# Tuning a nanobody against a nucleotidyltransferase domain

The surface covered by this nanobody combined a largely hydrophobic helical face with neighbouring strands and loops. It belonged to a bacterial polymerase beta nucleotidyltransferase domain-containing protein.

Target sequence: MSSFADQRKKRLRTELDRLVERLVALYQPERVIVFGSLAHDQVGDWSDLDIAVIKQTNLPFLDRLLEVSLLVKPKVAADIVVYTPQEYKDMKQDGGSFVDEIERGRVVYDAERASVA

Starting nanobody: QVQLQESGGGLVQAGGSLRLSCAASGRTSSIAAMGWFRQAPGKEREFVTAIEWSTGSPNYADSVKGRFTISRDNAKNTAYLQMNSLKPEDTAVYYCAGVVSRSDDGPRYRTYWGQGTQVTVSS

Predicted complex (target, then binder):
């Protein structure tokens, strides 16, 4: 009864849960945001994960991507970007289609909300 | 979308040399970096080396500095790892990784992994 897109959606959701769990345990980010097709329930047969990670770090941008990939070891195709809180704040102030896309995403982890509980 | 084809692994005596290759194919609109990680039996996968694509600037894990050299061929979208003075502790599965940017969609990056190639250094 499930379409290929429904099966893909389930696989992406399962992987998202695993990825977030590993990020929280091993990386301790400030925030994790899923955006793109999964965030809007518009998953097609070949849709991928789009993840923005907010994490204070002194690493150069490309080094962050290699580090995160090593820590989470994605099992599906995933676009992951890592911004510091200040970089993300500046991006929001400057505006643009990419940051707007992230802002329309779904926050799936927030360290401040986790600590308030 | 992007495939990483690894080659060059095998069995070698301590002190010997091997050269690994990692060729990117498919939708390779812009490679930003490529590198190798390795995983020895019973250990976590660890960083070995990477090269920033635009500058050719390499970096190396301390355990391989002076023995390993990374290089790249822009025209072939291929990175090379020359491994000299091999030691038994270099025995591992070596995984190529690549970071590809998509400038048309803003600052999006995708990291791809190869399937790994076995390197075995006998004493």
């Amino acid at each position: 009864m499930s379409s290929f897109a429904d099966q893909r959606k389930k696989r992406l959701r399962t992987e998202l849960d695993r990825l977030v769990e590993r990020l929280v345990a091993l990386y301790q980010p400030e925030r994790v945001i899923v955006f793109g097709s999964l965030a809007h329930d518009q998953v097609g047969d070949w849709s991928d994960l789009d993840i923005a990670v907010i994490k204070q770090t002194n690493l150069p941008f490309l080094d962050r991507l290699l580090e995160v990939s090593l820590l989470v070891k994605p099992k599906v195709a995933a676009d992951i970007v890592v911004y510091t809180p200040q970089e993300y704040k500046d991006m929001k102030q400057d505006g643009g289609s990419f940051v707007d896309e992230i802002e329309r995403g779904r926050v799936v982890y927030d360290a401040e909300r986790a600590s308030v509980a | 979308q992007v495939q990483l084809q690894e080659s060059g692994g095998g069995l070698v005596q301590a002190g010997g040399s091997l050269r690994l290759s990692c060729a990117a194919s498919g939708r390779t609109s812009s490679i930003a970096a490529m590198g190798w990680f390795r995983q020895a039996p019973g250990k976590e996968r660890e960083f070995v080396t990477a090269i920033e694509w635009s500058t050719g600037s390499p970096n190396y894990a301390d355990s391989v500095k002076g023995r390993f050299t990374i290089s790249r061929d822009n025209a072939k979208n291929t990175a090379y790892l020359q491994m000299n003075s091999l030691k038994p502790e270099d025995t591992a599965v070596y995984y190529c990784a690549g970071v590809v940017s998509r400038s048309d969609d803003g600052p999006r990056y995708r990291t791809y992994w190869g399937q790994g190639t076995q390197v075995t250094v006998s004493s």

All structures, and all verdicts on whether a mutation strengthened, weakened or maintained binding, came from computation rather than measurement. Each step mutated the best design so far, called the reference. Numbering runs sequentially along each chain and follows no antibody scheme.

## The CDR3 and CDR1 loops

Step 1 introduced R102P+Y109W into CDR3. The starting design could not be placed reliably on the target, so none of its residues had known contacts. The pair ranked worse. Losing a charge, restricting the backbone or enlarging the ring could each have been responsible.

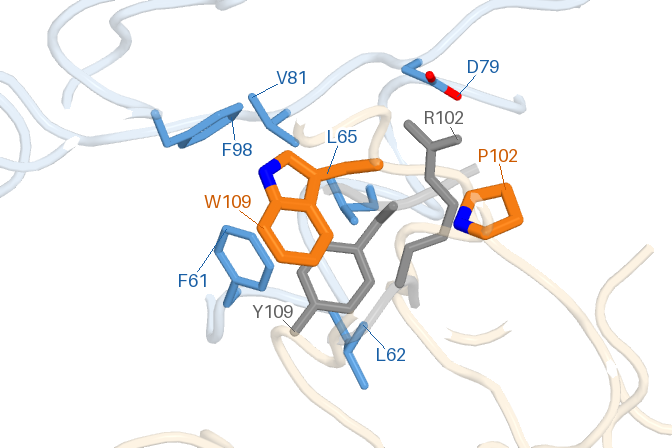
R102P+Y109W near target F61, L62, L65 and D79, with old side chains gray, new ones orange and target residues blue. Here and below, any dashes link polar atoms that lie close in one sampled model; the text goes by what most predictions agree on, which may be fewer bonds.

Step 2, R110S, exchanged a long, positive CDR3 side chain for a short polar one. Predicted affinity decreased. This suggested a use for the arginine's charge or reach, though no partner could yet be identified.

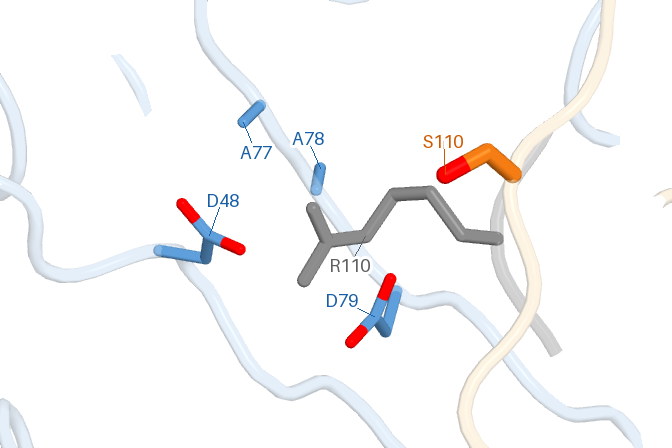
R110S with target D48, A77, A78 and D79.

In step 3, Y109S+T111H removed one ring from CDR3 and added another nearby. The variant ranked below the reference, and without a dependable pose, contacts offered no explanation.

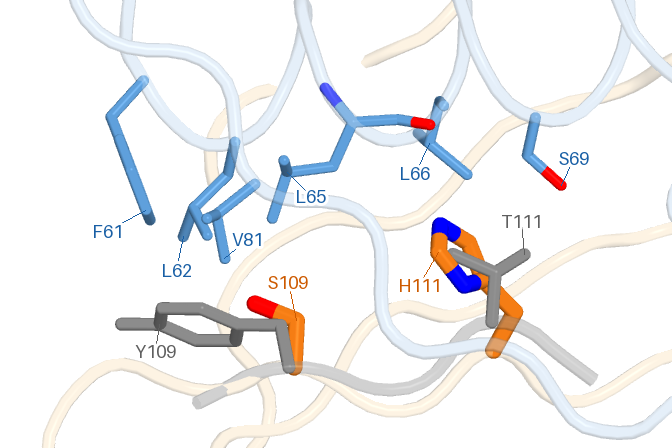
Y109S+T111H beside target F61, L62, L65, L66 and S69.

Step 4 replaced a CDR3 acid with an aromatic residue through D105F. The ranking was essentially unchanged, and the mutation was not kept. Such indifference to very different chemistry may mean that this position contributed little.

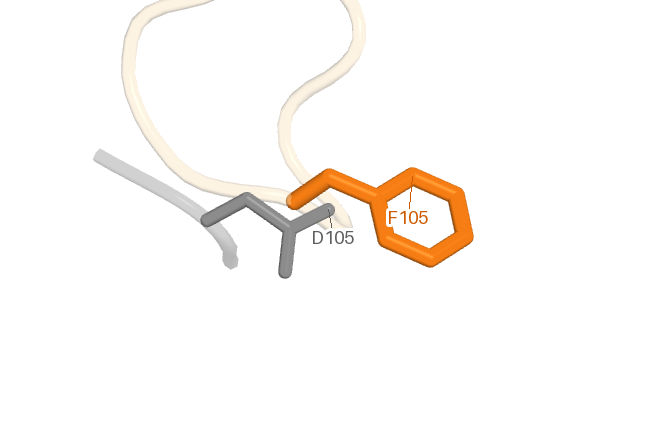
D105F, with no target residue near enough to be drawn.

Step 5 tested Y109D, putting a small acid in place of the tyrosine. It ranked worse, perhaps because the ring was useful or the negative charge unwelcome.

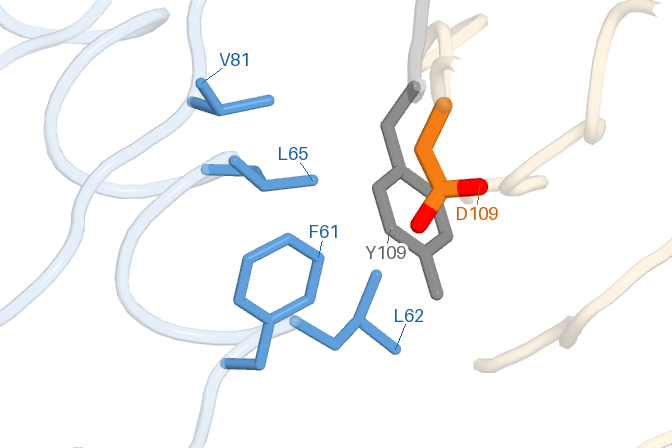
Y109D with target F61, L62, L65 and V81.

Step 6, A32G+V99G, stripped side chains from CDR1 and CDR3. Predicted affinity fell. Glycine offers little packing surface and loosens loops, but neither mutation could be blamed individually.

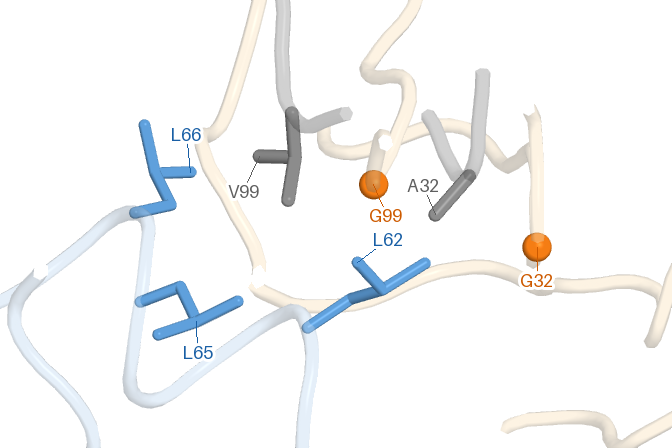
A32G+V99G near target L62, L65 and L66.

Step 7 made P107R, replacing a rigid CDR3 proline with a flexible, charged residue. It ranked better and became the reference. The nanobody now had a well-defined pose, with R107 lying against target F98. Arginine's flat, positive end suits aromatic rings, although freeing the backbone from proline may also have helped.

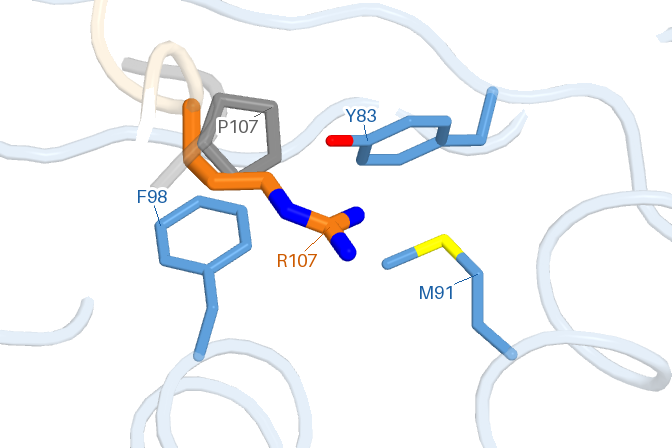
P107R with target Y83, M91 and F98.

## The helix around target L62 and the acidic patch

Step 8 applied A33F to a CDR1 alanine that rested against target L62. Predicted affinity decreased sharply, and the pose became uncertain. A rigid ring may have been too bulky here, even beside a hydrophobic partner.

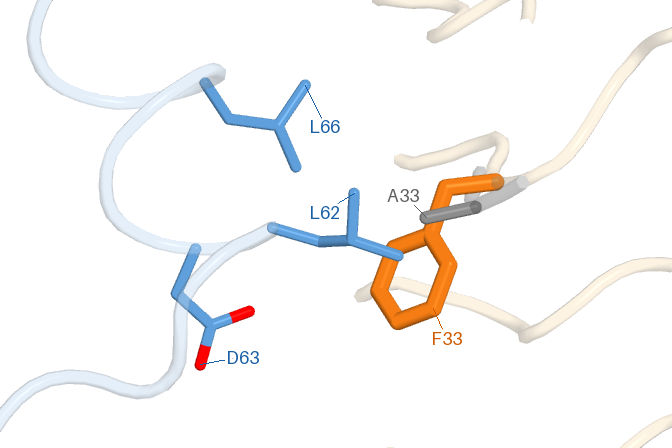
A33F beside target L62, D63 and L66.

Step 9 reversed a charge with R110E. In the reference, this arginine formed salt bridges with target D48 and D79, touched A77 and hydrogen-bonded to the backbone of A78. The mutant ranked far worse and could not be positioned reliably. Glutamate would probably both forfeit the salt bridges and repel the acidic patch.

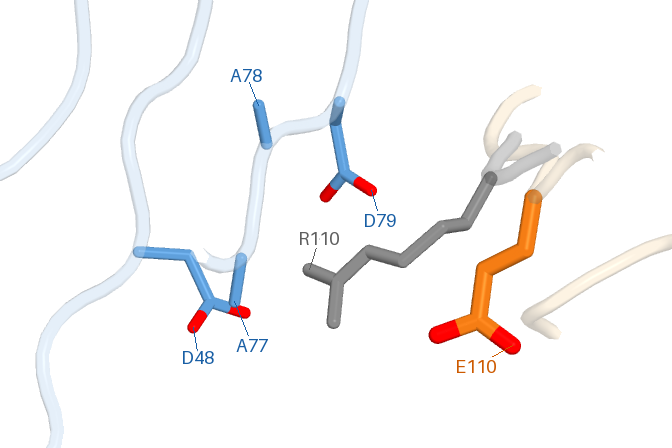
R110E with target D48, A77, A78 and D79.

Step 10, A32W+A33E, changed adjacent alanines that both contacted target L62. A large drop in predicted affinity followed, leaving no clear binding mode. Tryptophan may have crowded the helix, or glutamate may have been repelled by target D63.

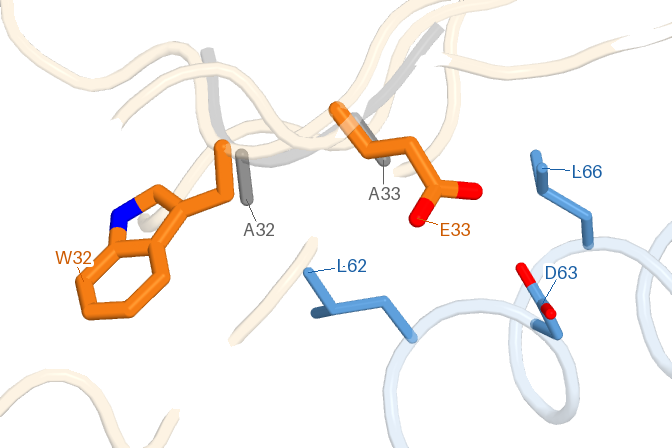
A32W+A33E near target L62, D63 and L66.

In step 11, R110V put a neutral, branched side chain where arginine had paired with target D48 and D79. It ranked far below the reference, with no trustworthy pose. Since valine adds no repelling charge, losing the arginine's interactions was probably damaging in itself.

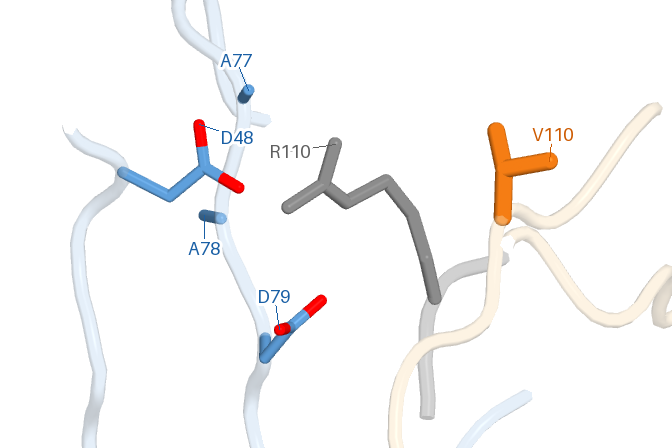
R110V beside target D48, A77, A78 and D79.

Step 12 tried R107L+R110A, replacing the arginines that faced target F98 and the acidic patch, respectively. Predicted affinity fell steeply, and new contacts could not be assigned. The earlier losses at position 110 made R110A a plausible cause, leaving the effect of R107L unknown.

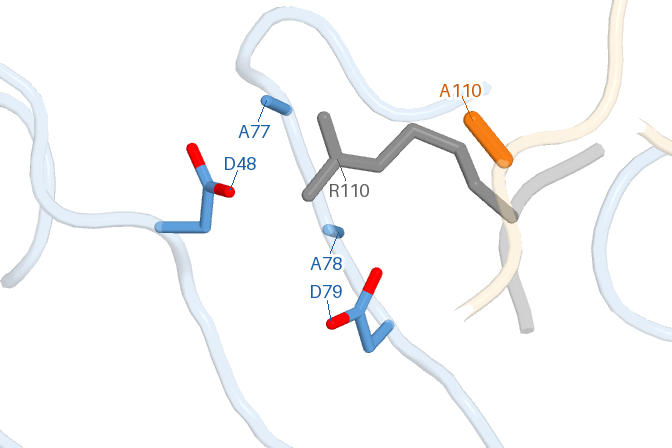
R110A with target D48, A77, A78 and D79.

## Between the target's strand and helix

Step 13 introduced Y109P. The tyrosine nestled against target F61, L62 and L65, while its backbone hydrogen-bonded to that of target I80 in a strand. This design ranked much worse and lacked a settled pose. Proline has no backbone NH and may have distorted the loop, but loss of aromatic packing would also account for Y109D.

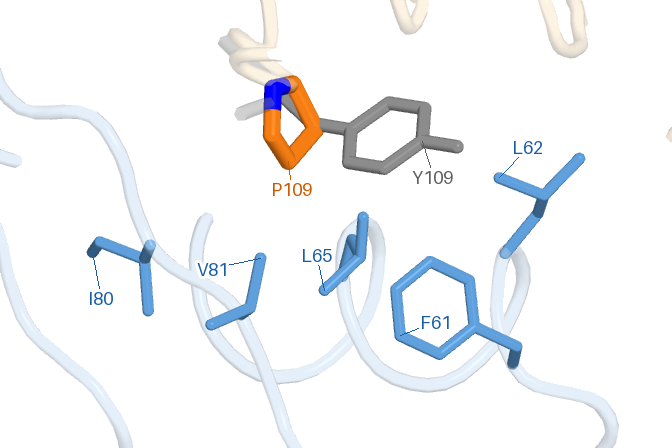
Y109P laid onto the reference pose, with target F61, L62, L65, I80 and V81.

Step 14, R107M+R110Y, altered the residues contacting target F98 and the D48/D79 pair. The result was a large decrease in predicted affinity and an unresolved placement. Tyrosine's size and hydroxyl probably could not substitute for a positive charge, although R107M may have contributed.

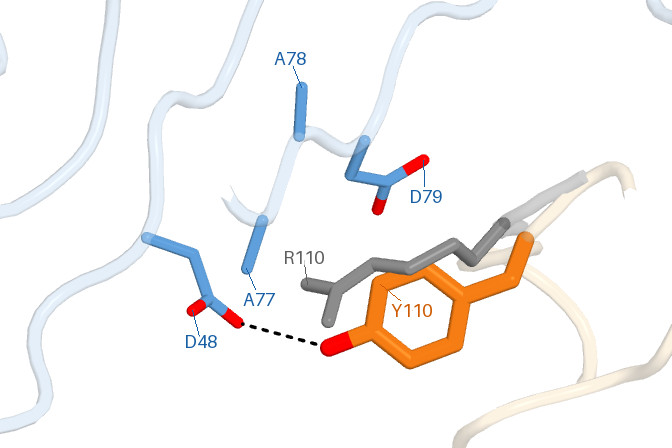
R110Y near target D48, A77, A78 and D79.

Step 15 tested R102P alone. Like binder R110, this arginine formed salt bridges with target D48 and D79, and it also leaned against D79. The variant ranked far worse, with its contacts undetermined. The acidic patch may have needed both arginines, though proline's backbone restriction was another possible cause.

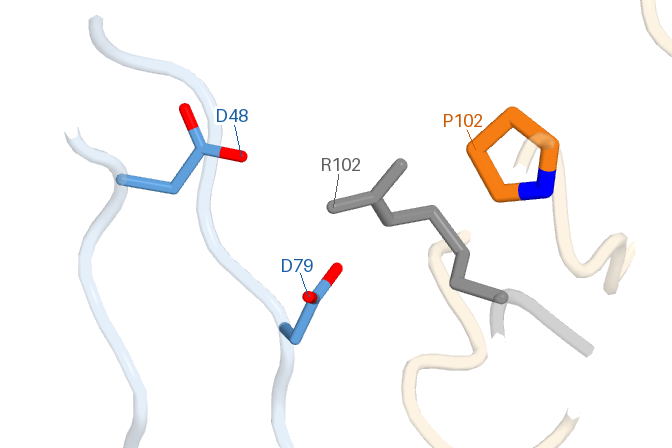
R102P overlaid on the reference pose, with target D48 and D79.

## Along the helix from target L62 to S69

Step 16 combined A50G+T111Y. The CDR2 alanine only grazed target D63 and L66, and the threonine sat against target S69. Predicted affinity dropped heavily, and no reliable pose emerged. Tyrosine might not have fitted beside the helix, but its effect was not separated from the glycine's.

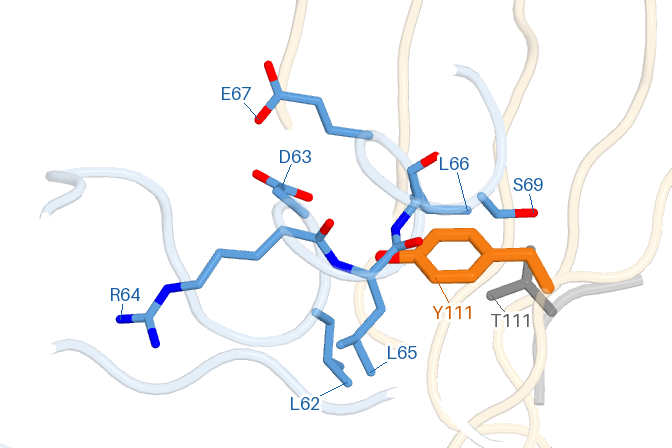
T111Y laid onto the reference pose, with target residues including L65, L66 and S69.

Step 17 made T111V, swapping a hydroxyl for a methyl on the residue touching target S69. Predicted affinity increased, and the mutation joined P107R in the reference. Valine kept the S69 contact and also reached target L65, suggesting that a nonpolar group of similar size suited this spot. The gain came despite losing the backbone hydrogen bond between binder Y109 and target I80.

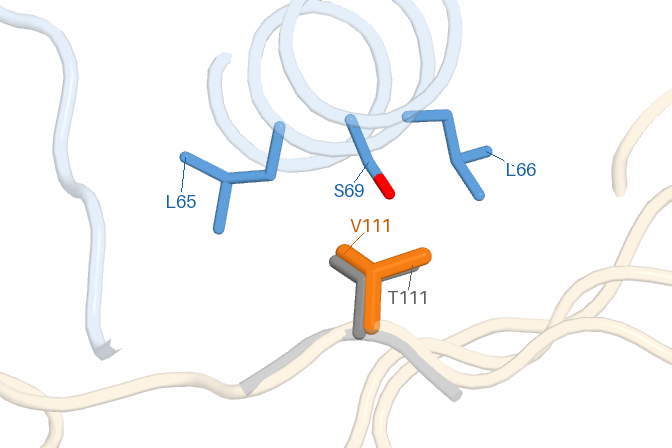
T111V with target L65, L66 and S69.

Step 18 placed S29F+A33K in CDR1, where the serine had no persistent target contact and the alanine touched target L62. The pair ranked far better and was kept. K33 lay along target L62 and L66 and formed a salt bridge with D63, whereas F29 still found no consistent partner. Lysine's flexible hydrocarbon stem can cover leucines while its tip reaches an acid, a combination that neither phenylalanine nor glutamate offers. That made A33K the likelier contributor, though neither mutation was tested alone.

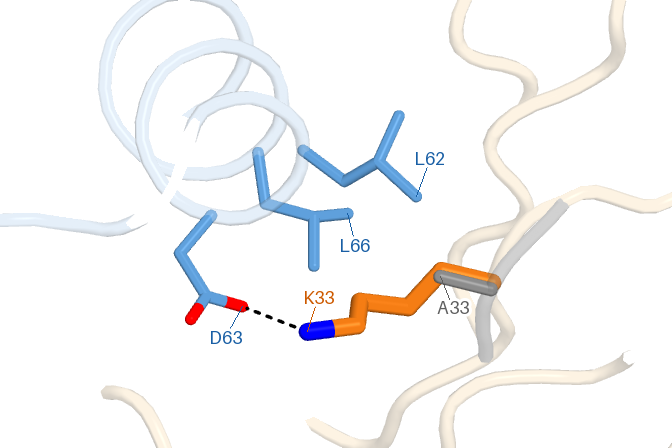
A33K beside target L62, D63 and L66.

## The whole interface

The best design carried S29F+A33K+P107R+T111V. It ranked far better than the start and had a confidently modelled interface.

Final nanobody: QVQLQESGGGLVQAGGSLRLSCAASGRTFSIAKMGWFRQAPGKEREFVTAIEWSTGSPNYADSVKGRFTISRDNAKNTAYLQMNSLKPEDTAVYYCAGVVSRSDDGRRYRVYWGQGTQVTVSS

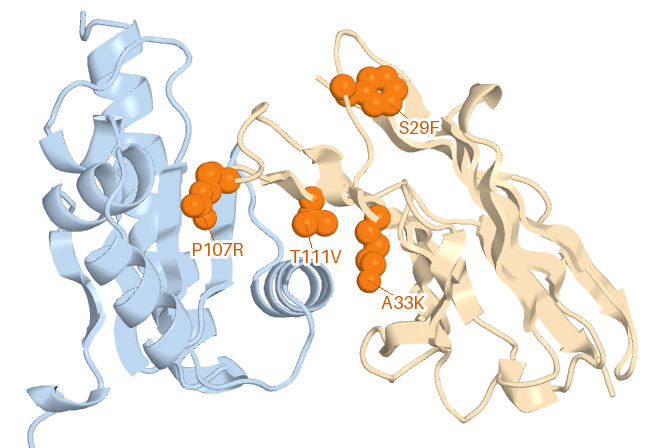
The final complex, with the target pale blue, the binder pale orange and side chains that differ from the start as orange spheres.

The predictions favored long, positive side chains facing the target's acids. Binder R102 and R110 paired with target D48 and D79, and binder K33 with target D63. Binder R107 and R108 both met target F98, and R108, which was never mutated, also formed salt bridges with target D50 and E101.

On the helix, they favored closely fitted hydrophobic contacts: tyrosine at binder position 109 against target F61, L62 and L65, and a compact valine at 111 against L65 and S69. Binder A32 and V99 touched target L62 and L66, respectively. The untested framework residues F37, R45 and W113 covered the stretch from target L66 to L70, with W113 hydrogen-bonding to S69.

The changes to avoid, by these predictions, were replacing binder R110 or Y109, putting proline at 102 and placing a rigid aromatic at 33. Large rings at 32 or 111, an acid at 33 and added glycines also fared poorly, but were only tried in combinations.